Reading a Mixed Surface: Antibody Substitutions Against Glutathione Transferase

The target is a glutathione transferase, one of a family of enzymes that attach glutathione to other molecules. The site is awkward because it asks for several kinds of chemistry at once. Greasy residues (Trp13, Phe46, Pro61, Phe62, Ile75) sit beside polar ones (Ser47, Thr48, Thr52), with positive charge at Arg40 and Lys55 and negative charge at Asp72. A binder has to cover the first group without stranding the others.

The binder is an antibody Fv. At the start, its heavy chain covers the target's 46–56 stretch with aromatic and acidic residues and reaches Gln77 to Asn79 through its third CDR loop. Its light chain lies along Pro61, Asp72 to Ile75 and the helix that follows.

Structures and outcomes here are all computational inferences, not observations, and whether any of these designs really binds is unknown. Residues are numbered sequentially along each chain, not by an antibody scheme.

Target: MAAEKELIKLGYWMTRGLAQSIRLLLKYTGTEFENITYTRAEAPSFSTEEWTSVKHTLGLPFPNIPYLIDRDIKITQSNAILAYLGCKYNLCYGLQK
Starting design: VH: QVQLQQSGAELVRPGTSVKISCKASGYTYLDYDIGWVKQRPGHGLEWIGDIDIESGSANYNEKFKGKATLTADTSSSTAYMQLSSLTSEDSAVYFCATGHDDNIYWGQGTTLTVSS VL: DIQMTQSSSSFSVSLGDRTTITCKASEDIHNLLAWFQQKPGNAPRLLISGFFVLQTGVPSRFSGSGSGKDYTLSITSLQTEDVATYYCQQQYNFPMTFGGGTKLEIK

The predicted pose of the binder on its target:
Amino acid sequence: MAAEKELIKLGYWMTRGLAQSIRLLLKYTGTEFENITYTRAEAPSFSTEEWTSVKHTLGLPFPNIPYLIDRDIKITQSNAILAYLGCKYNLCYGLQK
Amino acid sequence: QVQLQQSGAELVRPGTSVKISCKASGYTYLDYDIGWVKQRPGHGLEWIGDIDIESGSANYNEKFKGKATLTADTSSSTAYMQLSSLTSEDSAVYFCATGHDDNIYWGQGTTLTVSS
Amino acid sequence: DIQMTQSSSSFSVSLGDRTTITCKASEDIHNLLAWFQQKPGNAPRLLISGFFVLQTGVPSRFSGSGSGKDYTLSITSLQTEDVATYYCQQQYNFPMTFGGGTKLEIK
Repeated sequence: MAAEKELIKLGYWMTRGLAQSIRLLLKYTGTEFENITYTRAEAPSFSTEEWTSVKHTLGLPFPNIPYLIDRDIKITQSNAILAYLGCKYNLCYGLQK
Repeated sequence: QVQLQQSGAELVRPGTSVKISCKASGYTYLDYDIGWVKQRPGHGLEWIGDIDIESGSANYNEKFKGKATLTADTSSSTAYMQLSSLTSEDSAVYFCATGHDDNIYWGQGTTLTVSS
Repeated sequence: DIQMTQSSSSFSVSLGDRTTITCKASEDIHNLLAWFQQKPGNAPRLLISGFFVLQTGVPSRFSGSGSGKDYTLSITSLQTEDVATYYCQQQYNFPMTFGGGTKLEIK
């Protein structure tokens, strides 16, 4: 019987952009996460169909990218994601002393 | 520099329909949603729904199903909200809004007056 | 739908005063609450995003706090340009819902 794991999911473009600080924070803390990337078409279409075909299936209140999903906590806006993760690790820090 | 430009004020009669536009500029890619908000004095702000400009897929606040219909024209980067069976309760300022790079950009608002 | 309540519809405050605006959610929204400022004739402006992040260009005299269902916007040393209506918005569940607004006026 396999134990259920619910990894933090981080979604963004296959670029550094707004998600890079988030990816680095998760790696720095040793947090295992699912790094979900999407690609965008170049000119002339600039299509984002890979993202837009799934964006409304994720349960985000207003779908946007980057997004982070941690069980029932669903966040867009990169600075809010960073603040959430910073708080989450600060809460755990005191328990390890 | 994302900008949203809404169509002008409307004065309409009860029982008719109206279509408000919201033209987006300053985007390179098509990955944005246009949300719509109703504002009446004494009633605050209400989220009506949102539409994906690329796919035309919309989500509606249940309160506005049957009242509002959201559509989009991807080639012109324009979202539309049609309000039907108008009553005095529909008189309000309507805003479109979009998120980009951790900010929220708003249209200038469209005043709708429903008057006999 | 998650109901957002701002118990005071307006305050009269003096310049330089500290003031707070409260917002209560009908259920836990896990700090996914935003604050908007709206001046007459303008669209709303995002001041504070979820987890109390102050937006770029917003003066540091604004701050957000709270947890669970109870949230506050603080303004220290009130300035004339802070005269506005302030709305909270939960961003935890669709549809994103707003409080009724709190108007700040100068005495």

Each variant below is compared with the running best, which at first is the starting design.

Q: Heavy Leu30, in the first CDR loop, lightly touches the target's Ser45, Phe46, Ser47 and Thr48. Describe the change in predicted affinity resulting from p.Leu30Ile.
A: Predicted affinity falls, and the running best stays. Ile30 keeps no steady contact with the target, and its neighbors loosen too: Thr28 leaves Phe46, Tyr29 leaves Thr48 and Asp33 leaves Phe62. Both side chains are greasy, so the likely culprit is the altered shape, with branching closer to the backbone.

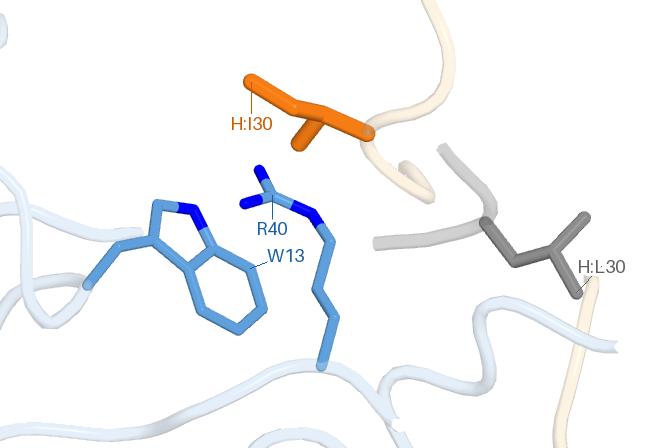
Heavy p.Leu30Ile, with the old side chain in gray, the new one in orange and the target's Trp13 and Arg40 in blue; the old binder is laid onto the new pose. The close-ups each come from a single predicted structure, whose polar contacts are dashed; a bond that most other predictions lack is treated as absent in the text.

Q: Heavy Asp102, in the third CDR loop, hydrogen-bonds through its side chain to the target's Ser78 and to the backbone of Ser78 and Asn79, while its own backbone bonds to Gln77. Is the interaction with the target likely to be reinforced by p.Asp102Tyr?
A: No, it is likely undermined, and by a large margin in the prediction. The running best is unchanged. The model finds no placement it trusts for this variant, so there are no new contacts to read. Tyrosine is bulkier and lacks the carboxylate, which probably costs much of that hydrogen bonding.

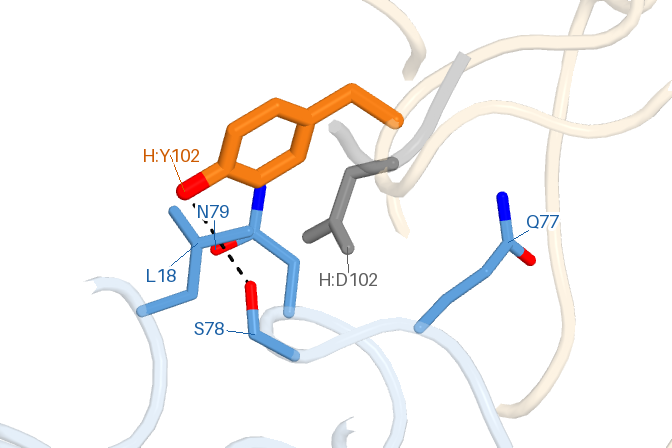
Heavy p.Asp102Tyr beside the target's Leu18, Gln77, Ser78 and Asn79.

Q: Heavy Asp31, in the first CDR loop, packs against the target's Trp13 and Thr48 and hydrogen-bonds to Thr48 through its backbone. With respect to the target, is the p.Asp31Ile variant predicted to be an improvement on the running best?
A: No, it is predicted to be a step backward, so the running best stands. Ile31 still packs on Thr48 but loses Trp13 and the backbone hydrogen bond. Thr28 and Tyr29 also give up contacts, to Phe46 and Thr48. Heavy Ser57 gains a hydrogen bond to His56, and light Phe51 reaches Ala80, apparently too little to compensate. A greasy side chain may simply suit this partly polar spot less well.

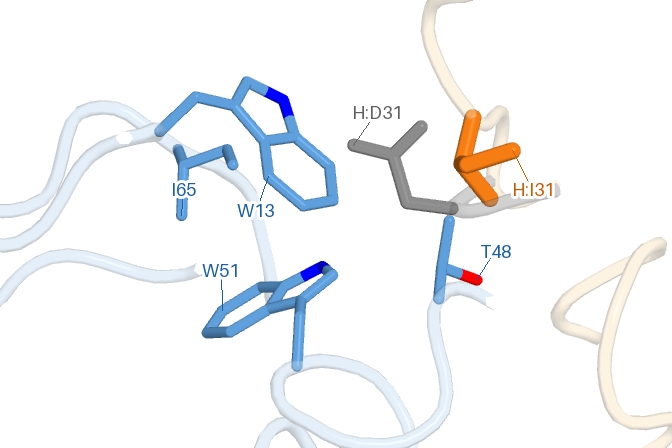
Heavy p.Asp31Ile near the target's Trp13, Thr48, Trp51 and Ile65.

Q: Light Tyr92, in the third CDR loop, hydrogen-bonds to the target's Asp72. Can p.Tyr92Asn be regarded as beneficial for engagement of the target?
A: No, the prediction makes it inconsequential, and the running best is kept. Asn92 loses the bond to Asp72 and only grazes Pro61. Since little changes overall, the tyrosine's hydrogen bond was probably contributing little.

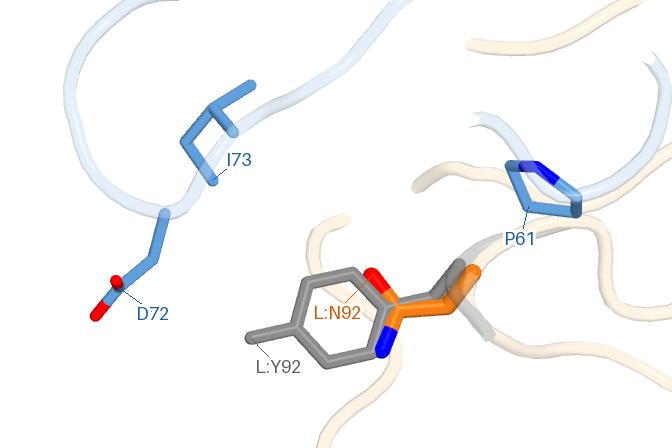
Light p.Tyr92Asn with the target's Pro61, Asp72 and Ile73.

Q: Light Phe51, in the second CDR loop, packs against the target's Ile75 and Tyr84. Does p.Phe51Leu compromise recognition of the target?
A: Yes, recognition is predicted to be badly compromised, and the running best does not move. The variant has no reliable modelled pose, so its contacts can't be compared. Leucine is greasy but smaller and not aromatic, and it may fill the space beside Ile75 and Tyr84 poorly.

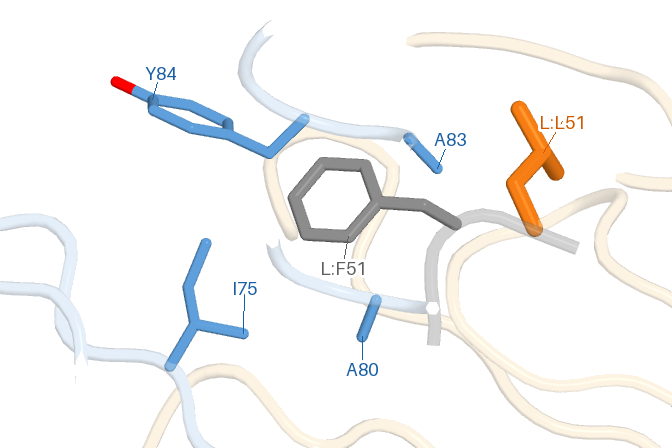
Light p.Phe51Leu near the target's Ile75, Ala80, Ala83 and Tyr84.

Q: The same light Phe51, still packed on the target's Ile75 and Tyr84, can be exchanged for a rigid residue instead. Does p.Phe51Pro tend to improve or spoil binding to the target?
A: It tends to spoil it, with a large predicted loss, and Phe51 stays in the running best. Again the modelling gives no dependable pose. Proline offers much less surface than phenylalanine and also constrains the backbone; either could contribute.

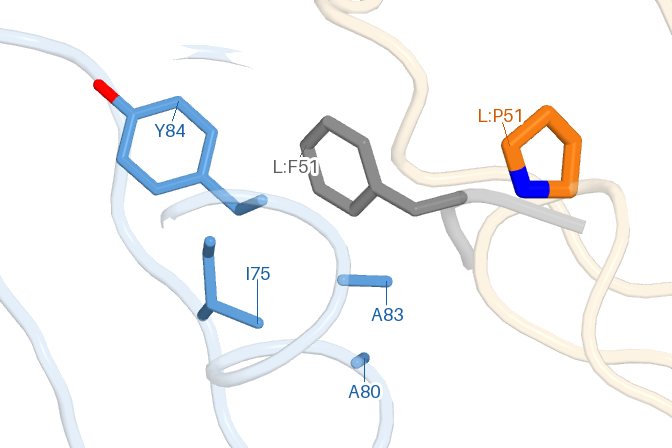
Light p.Phe51Pro, laid onto the earlier design's pose, near the target's Ile75, Ala80, Ala83 and Tyr84.

Q: Heavy Tyr29, in the first CDR loop, packs on the target's Arg40, Phe46 and Thr48. Describe the change in predicted affinity resulting from p.Tyr29Phe, which removes only a hydroxyl group.
A: Predicted affinity falls, and the running best remains. Phe29 holds no steady contact with the target. Thr28 loses Phe46, Asp31 loses Trp13 and Asp33 loses Phe62, while Asp31 gains a salt bridge with Arg40 and light Phe51 gains Ala80. The ring alone seems insufficient here; the hydroxyl's polarity may matter, though the contacts don't show how.

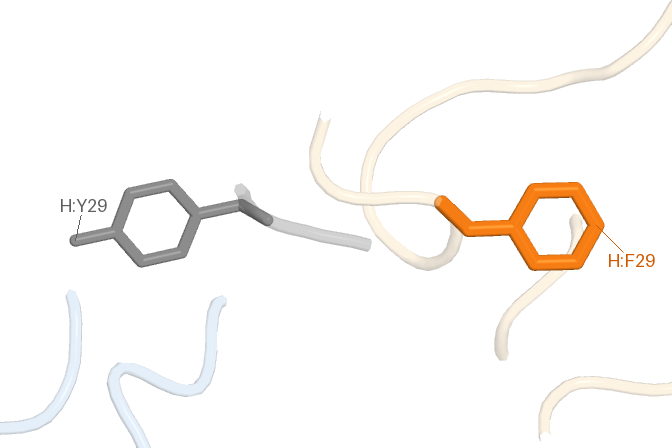
Heavy p.Tyr29Phe, with the old binder laid onto the new pose and no target residue close enough to be drawn.

Q: Heavy Asp33, in the first CDR loop, forms a salt bridge with the target's Lys55 and packs on Phe62. Is the interaction likely to be reinforced by p.Asp33Leu?
A: No, it is likely undermined, and the predicted drop is large. The running best carries on as before. No trustworthy pose emerges, so the new contacts are unknown. Leucine might have suited Phe62, but it can't pair with the charge on Lys55, a plausible reason for the loss.

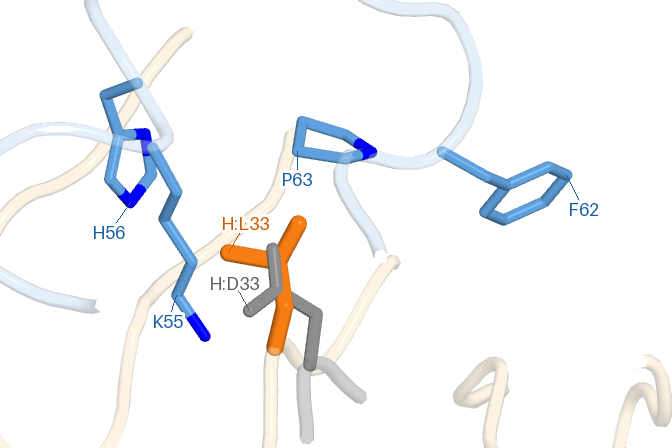
Heavy p.Asp33Leu beside the target's Lys55, His56, Phe62 and Pro63.

Q: Heavy Gly99, in the third CDR loop, only brushes the target's Phe62 and Asn64. Would you kindly let me know whether the p.Gly99Pro variant is predicted to be an improvement on the running best?
A: Yes, a predicted improvement, and it becomes the new running best. Pro99 now packs on both Phe62 and Asn64. Elsewhere, heavy Leu30 packs on Phe46 and shares a backbone-to-backbone hydrogen bond with it, and Asp31 hydrogen-bonds to Trp51, while Asn59 loses its bond to His56. Proline's extra nonpolar surface probably helps against Phe62.

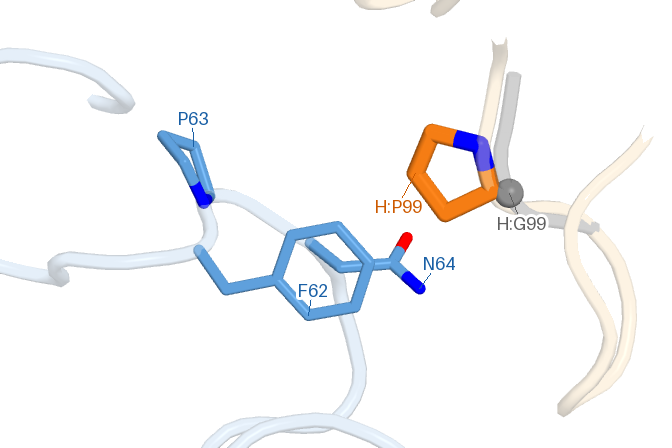
Heavy p.Gly99Pro with the target's Phe62, Pro63 and Asn64.

Q: Light Asn31, in the first CDR loop, has no steady contact with the target. Can p.Asn31Tyr be regarded as beneficial for engagement?
A: No, it is predicted to be strongly detrimental, so the variant is dropped. Tyr31 makes no steady contact either. Light Phe51 gains Ala83, but on the heavy chain Leu30 no longer packs on Phe46, Asp52 on Lys55 or Glu54 on Thr52. These shifts don't fully explain so large a loss; the added bulk may disturb how the binder settles.

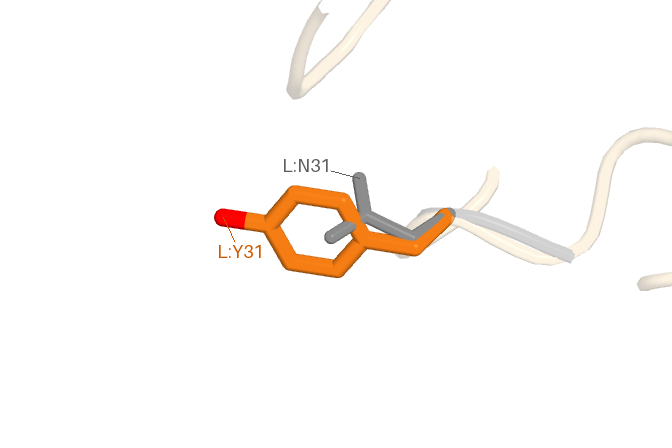
Light p.Asn31Tyr, with no target residue close enough to be drawn.

Q: Light Tyr92 still hydrogen-bonds to the target's Asp72 in the running best. Does p.Tyr92Arg compromise recognition of the target?
A: No, recognition is predicted to improve, and the substitution joins the running best. Arg92 forms a salt bridge with Asp72, packs on it and hydrogen-bonds to its backbone. The likely reason is simple charge pairing: a positive side chain now meets an acidic one.

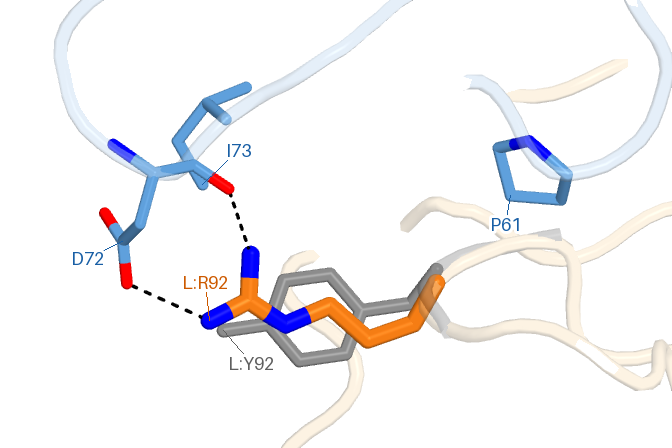
Light p.Tyr92Arg with the target's Pro61, Asp72 and Ile73.

Q: Heavy Asp33 now has a salt bridge with the target's Lys55, a hydrogen bond to His56 and packing on Lys55, Phe62 and Pro63. I would appreciate knowing whether p.Asp33Asn tends to improve or spoil binding.
A: It tends to improve it, according to the prediction, and Asn33 enters the running best. That is surprising from the contacts, since Asn33 keeps only Phe62. Asp31 gains Trp13 but loses Trp51, Thr52 and its own salt bridge with Lys55; Asp101 gains Leu18. One possibility is relief of repulsion, because Asp31, Asp50 and Asp52 already make this part of the heavy chain acidic.

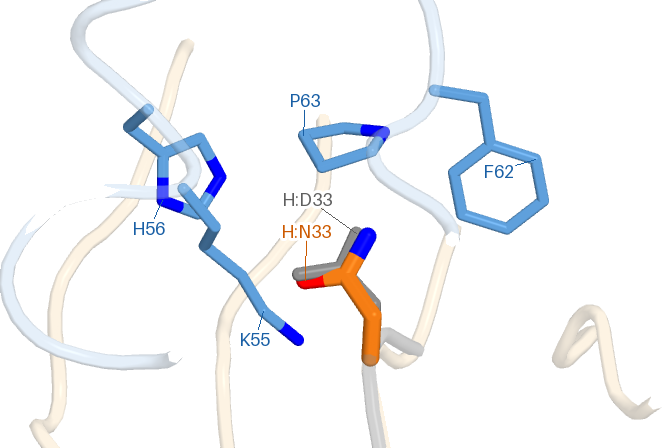
Heavy p.Asp33Asn beside the target's Lys55, His56, Phe62 and Pro63.

Q: Light Ser49, a framework residue, lightly touches the target's Gln77 and Ala80. Describe the change in predicted affinity resulting from p.Ser49Asp.
A: Predicted affinity holds steady, and the running best is retained. Asp49 packs on Gln77 and hydrogen-bonds to it, but heavy Asp101 lets go of Leu18. The polar gain and the distant loss may roughly cancel.

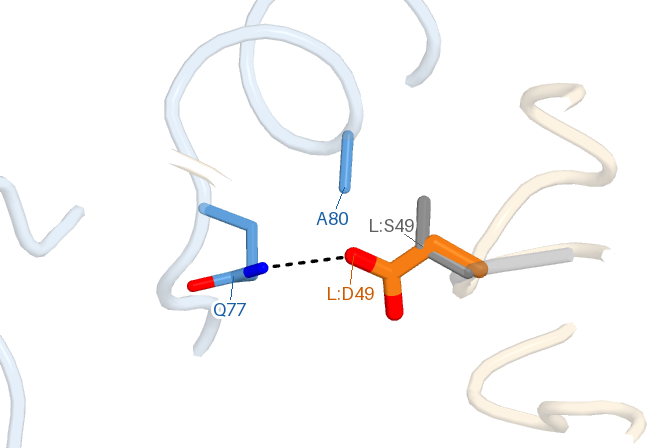
Light p.Ser49Asp near the target's Gln77 and Ala80.

Q: Light Leu32, in the first CDR loop, packs on the target's Ile75. Is the interaction likely to be reinforced by p.Leu32Ile?
A: No, it is likely left as is, so the prediction gives no cause to change the running best. Ile32 packs on Ile73 instead of Ile75. One greasy contact replaces another, which fits the flat result.

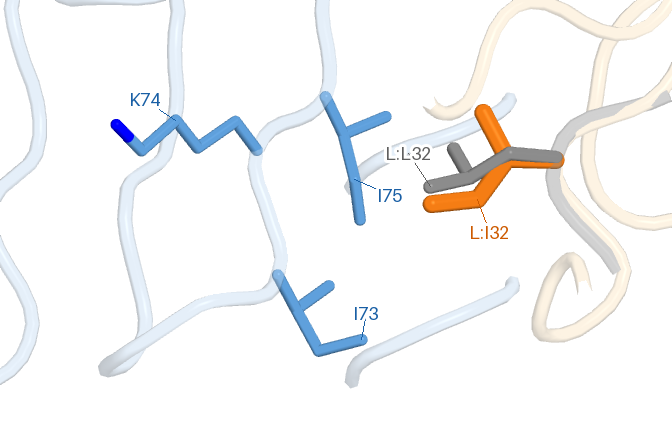
Light p.Leu32Ile with the target's Ile73, Lys74 and Ile75.

Q: Light Met96, in the third CDR loop, packs on the target's Pro61 and Phe62. Is the p.Met96Ala variant predicted to be an improvement on the running best?
A: No, the two are predicted to be roughly equal, and Met96 is kept. Ala96 loses Phe62 and just skims Pro61. The methionine's extra bulk probably adds little, perhaps because other binder residues already cover Pro61 and Phe62.

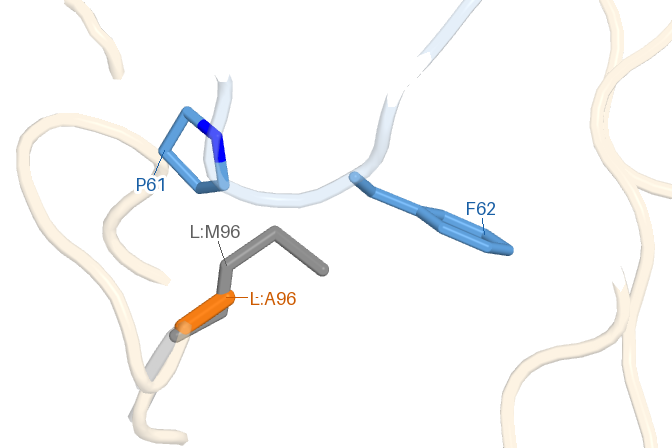
Light p.Met96Ala near the target's Pro61 and Phe62.

Q: Heavy Glu54, in the second CDR loop, hydrogen-bonds to the target's Ser47, Thr48 and Thr52 and to the backbone of Thr48 and Glu49, and packs on the first three. Can p.Glu54Ile be regarded as beneficial?
A: No, it is predicted to be detrimental, and the running best holds. Ile54 packs only on Thr52. Leu30 loses its contacts with Phe46, and Asp31 its backbone bond to Thr48, though Asp31 gains a hydrogen bond to Trp51 and a salt bridge with Lys55. Isoleucine cannot hydrogen-bond through its side chain, which likely leaves this polar patch unsatisfied.

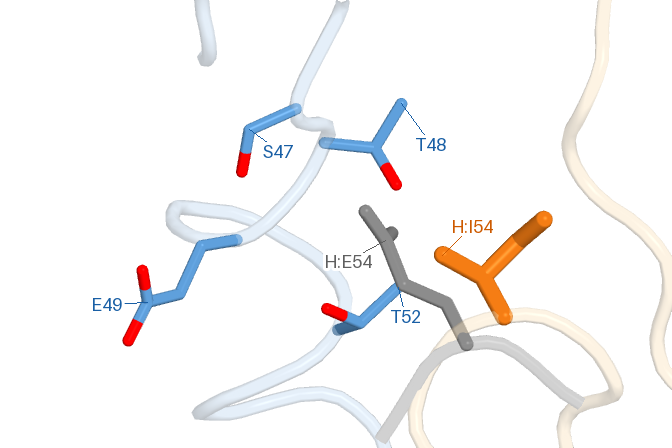
Heavy p.Glu54Ile with the target's Ser47, Thr48, Glu49 and Thr52.

Q: Heavy Tyr27, in the first CDR loop, grazes the target's Trp13 and Arg40. Does p.Tyr27Met compromise recognition of the target?
A: No, recognition is predicted to be unaffected, and the running best is unaltered. Met27 has no steady contact, and heavy Asn33 loses its packing on Phe62. The tyrosine touched so little that its removal probably costs little.

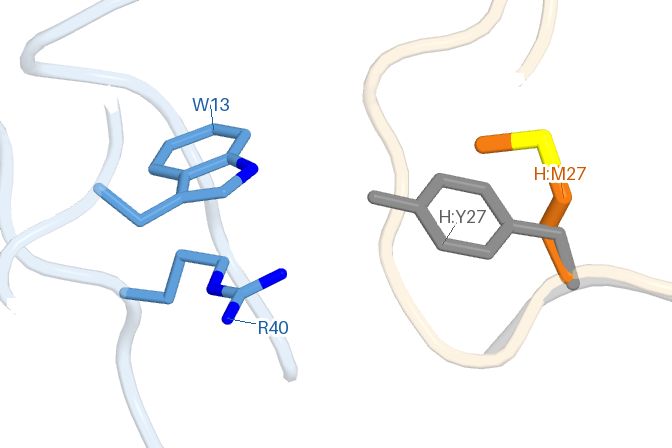
Heavy p.Tyr27Met near the target's Trp13 and Arg40.

Q: Heavy Asn33 packs on the target's Phe62 in the running best. Does p.Asn33Lys tend to improve or spoil binding to the target?
A: It tends to spoil it, with a large predicted loss, and Asn33 stays. The model reaches no convincing pose, so the new contacts can't be read. A positive side chain close to the target's Lys55 probably invites repulsion.

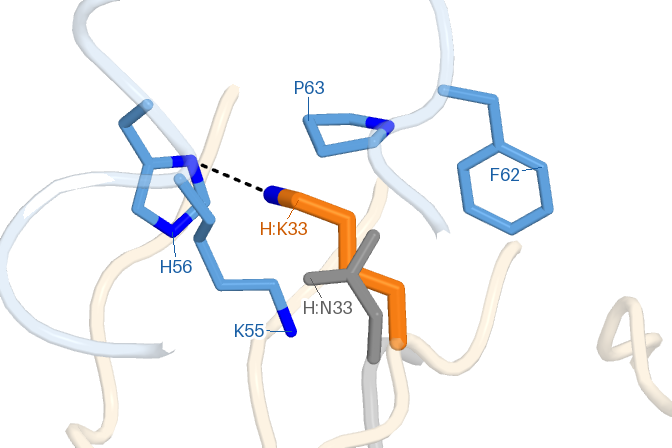
Heavy p.Asn33Lys beside the target's Lys55, His56, Phe62 and Pro63.

The overall best is therefore the starting design carrying heavy p.Gly99Pro + p.Asp33Asn and light p.Tyr92Arg. It is predicted to be far better than the start, with a confidently modelled interface.

Final design: VH: QVQLQQSGAELVRPGTSVKISCKASGYTYLDYNIGWVKQRPGHGLEWIGDIDIESGSANYNEKFKGKATLTADTSSSTAYMQLSSLTSEDSAVYFCATPHDDNIYWGQGTTLTVSS VL: DIQMTQSSSSFSVSLGDRTTITCKASEDIHNLLAWFQQKPGNAPRLLISGFFVLQTGVPSRFSGSGSGKDYTLSITSLQTEDVATYYCQQQRNFPMTFGGGTKLEIK

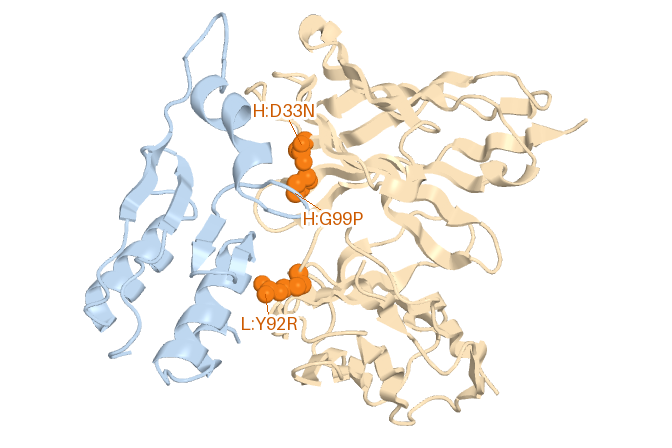
The whole final complex, with the target in pale blue, the binder in pale orange and the side chains that differ from the start as orange spheres.

What does this target want from a binder? On the heavy chain, the predictions favor a polar, hydrogen-bonding rim around the target's 47–52 stretch. Glu54 is the clearest case, and Asp31 also outdoes isoleucine. Tyr29 and Leu30 are sensitive even to close relatives, so shape seems to count there. In the third loop, Asp102 suits Gln77 to Asn79, and Pro99 gives Phe62 and Asn64 a better surface than glycine does.

Heavy position 33 carries the subtlest lesson. Asparagine is favored over aspartate, while leucine and lysine are both predicted to do great harm. A neutral polar side chain looks best, even though the contacts don't fully say why. A salt bridge in a model is no guarantee of a gain.

On the light chain, position 92 favors arginine to meet Asp72; tyrosine and asparagine rank about alike. Position 51 wants phenylalanine against Ile75 and Tyr84, with neither leucine nor proline an adequate stand-in. Light 32, 49 and 96 and heavy 27 tolerate the changes tried, so they offer room to adjust other properties.

What to avoid, on these predictions, is a greasy side chain at heavy 31 or 54, positive charge at heavy 33, and tyrosine at heavy 102 or light 31. That light-chain case is a useful warning: a residue with no steady contact of its own can still matter a great deal.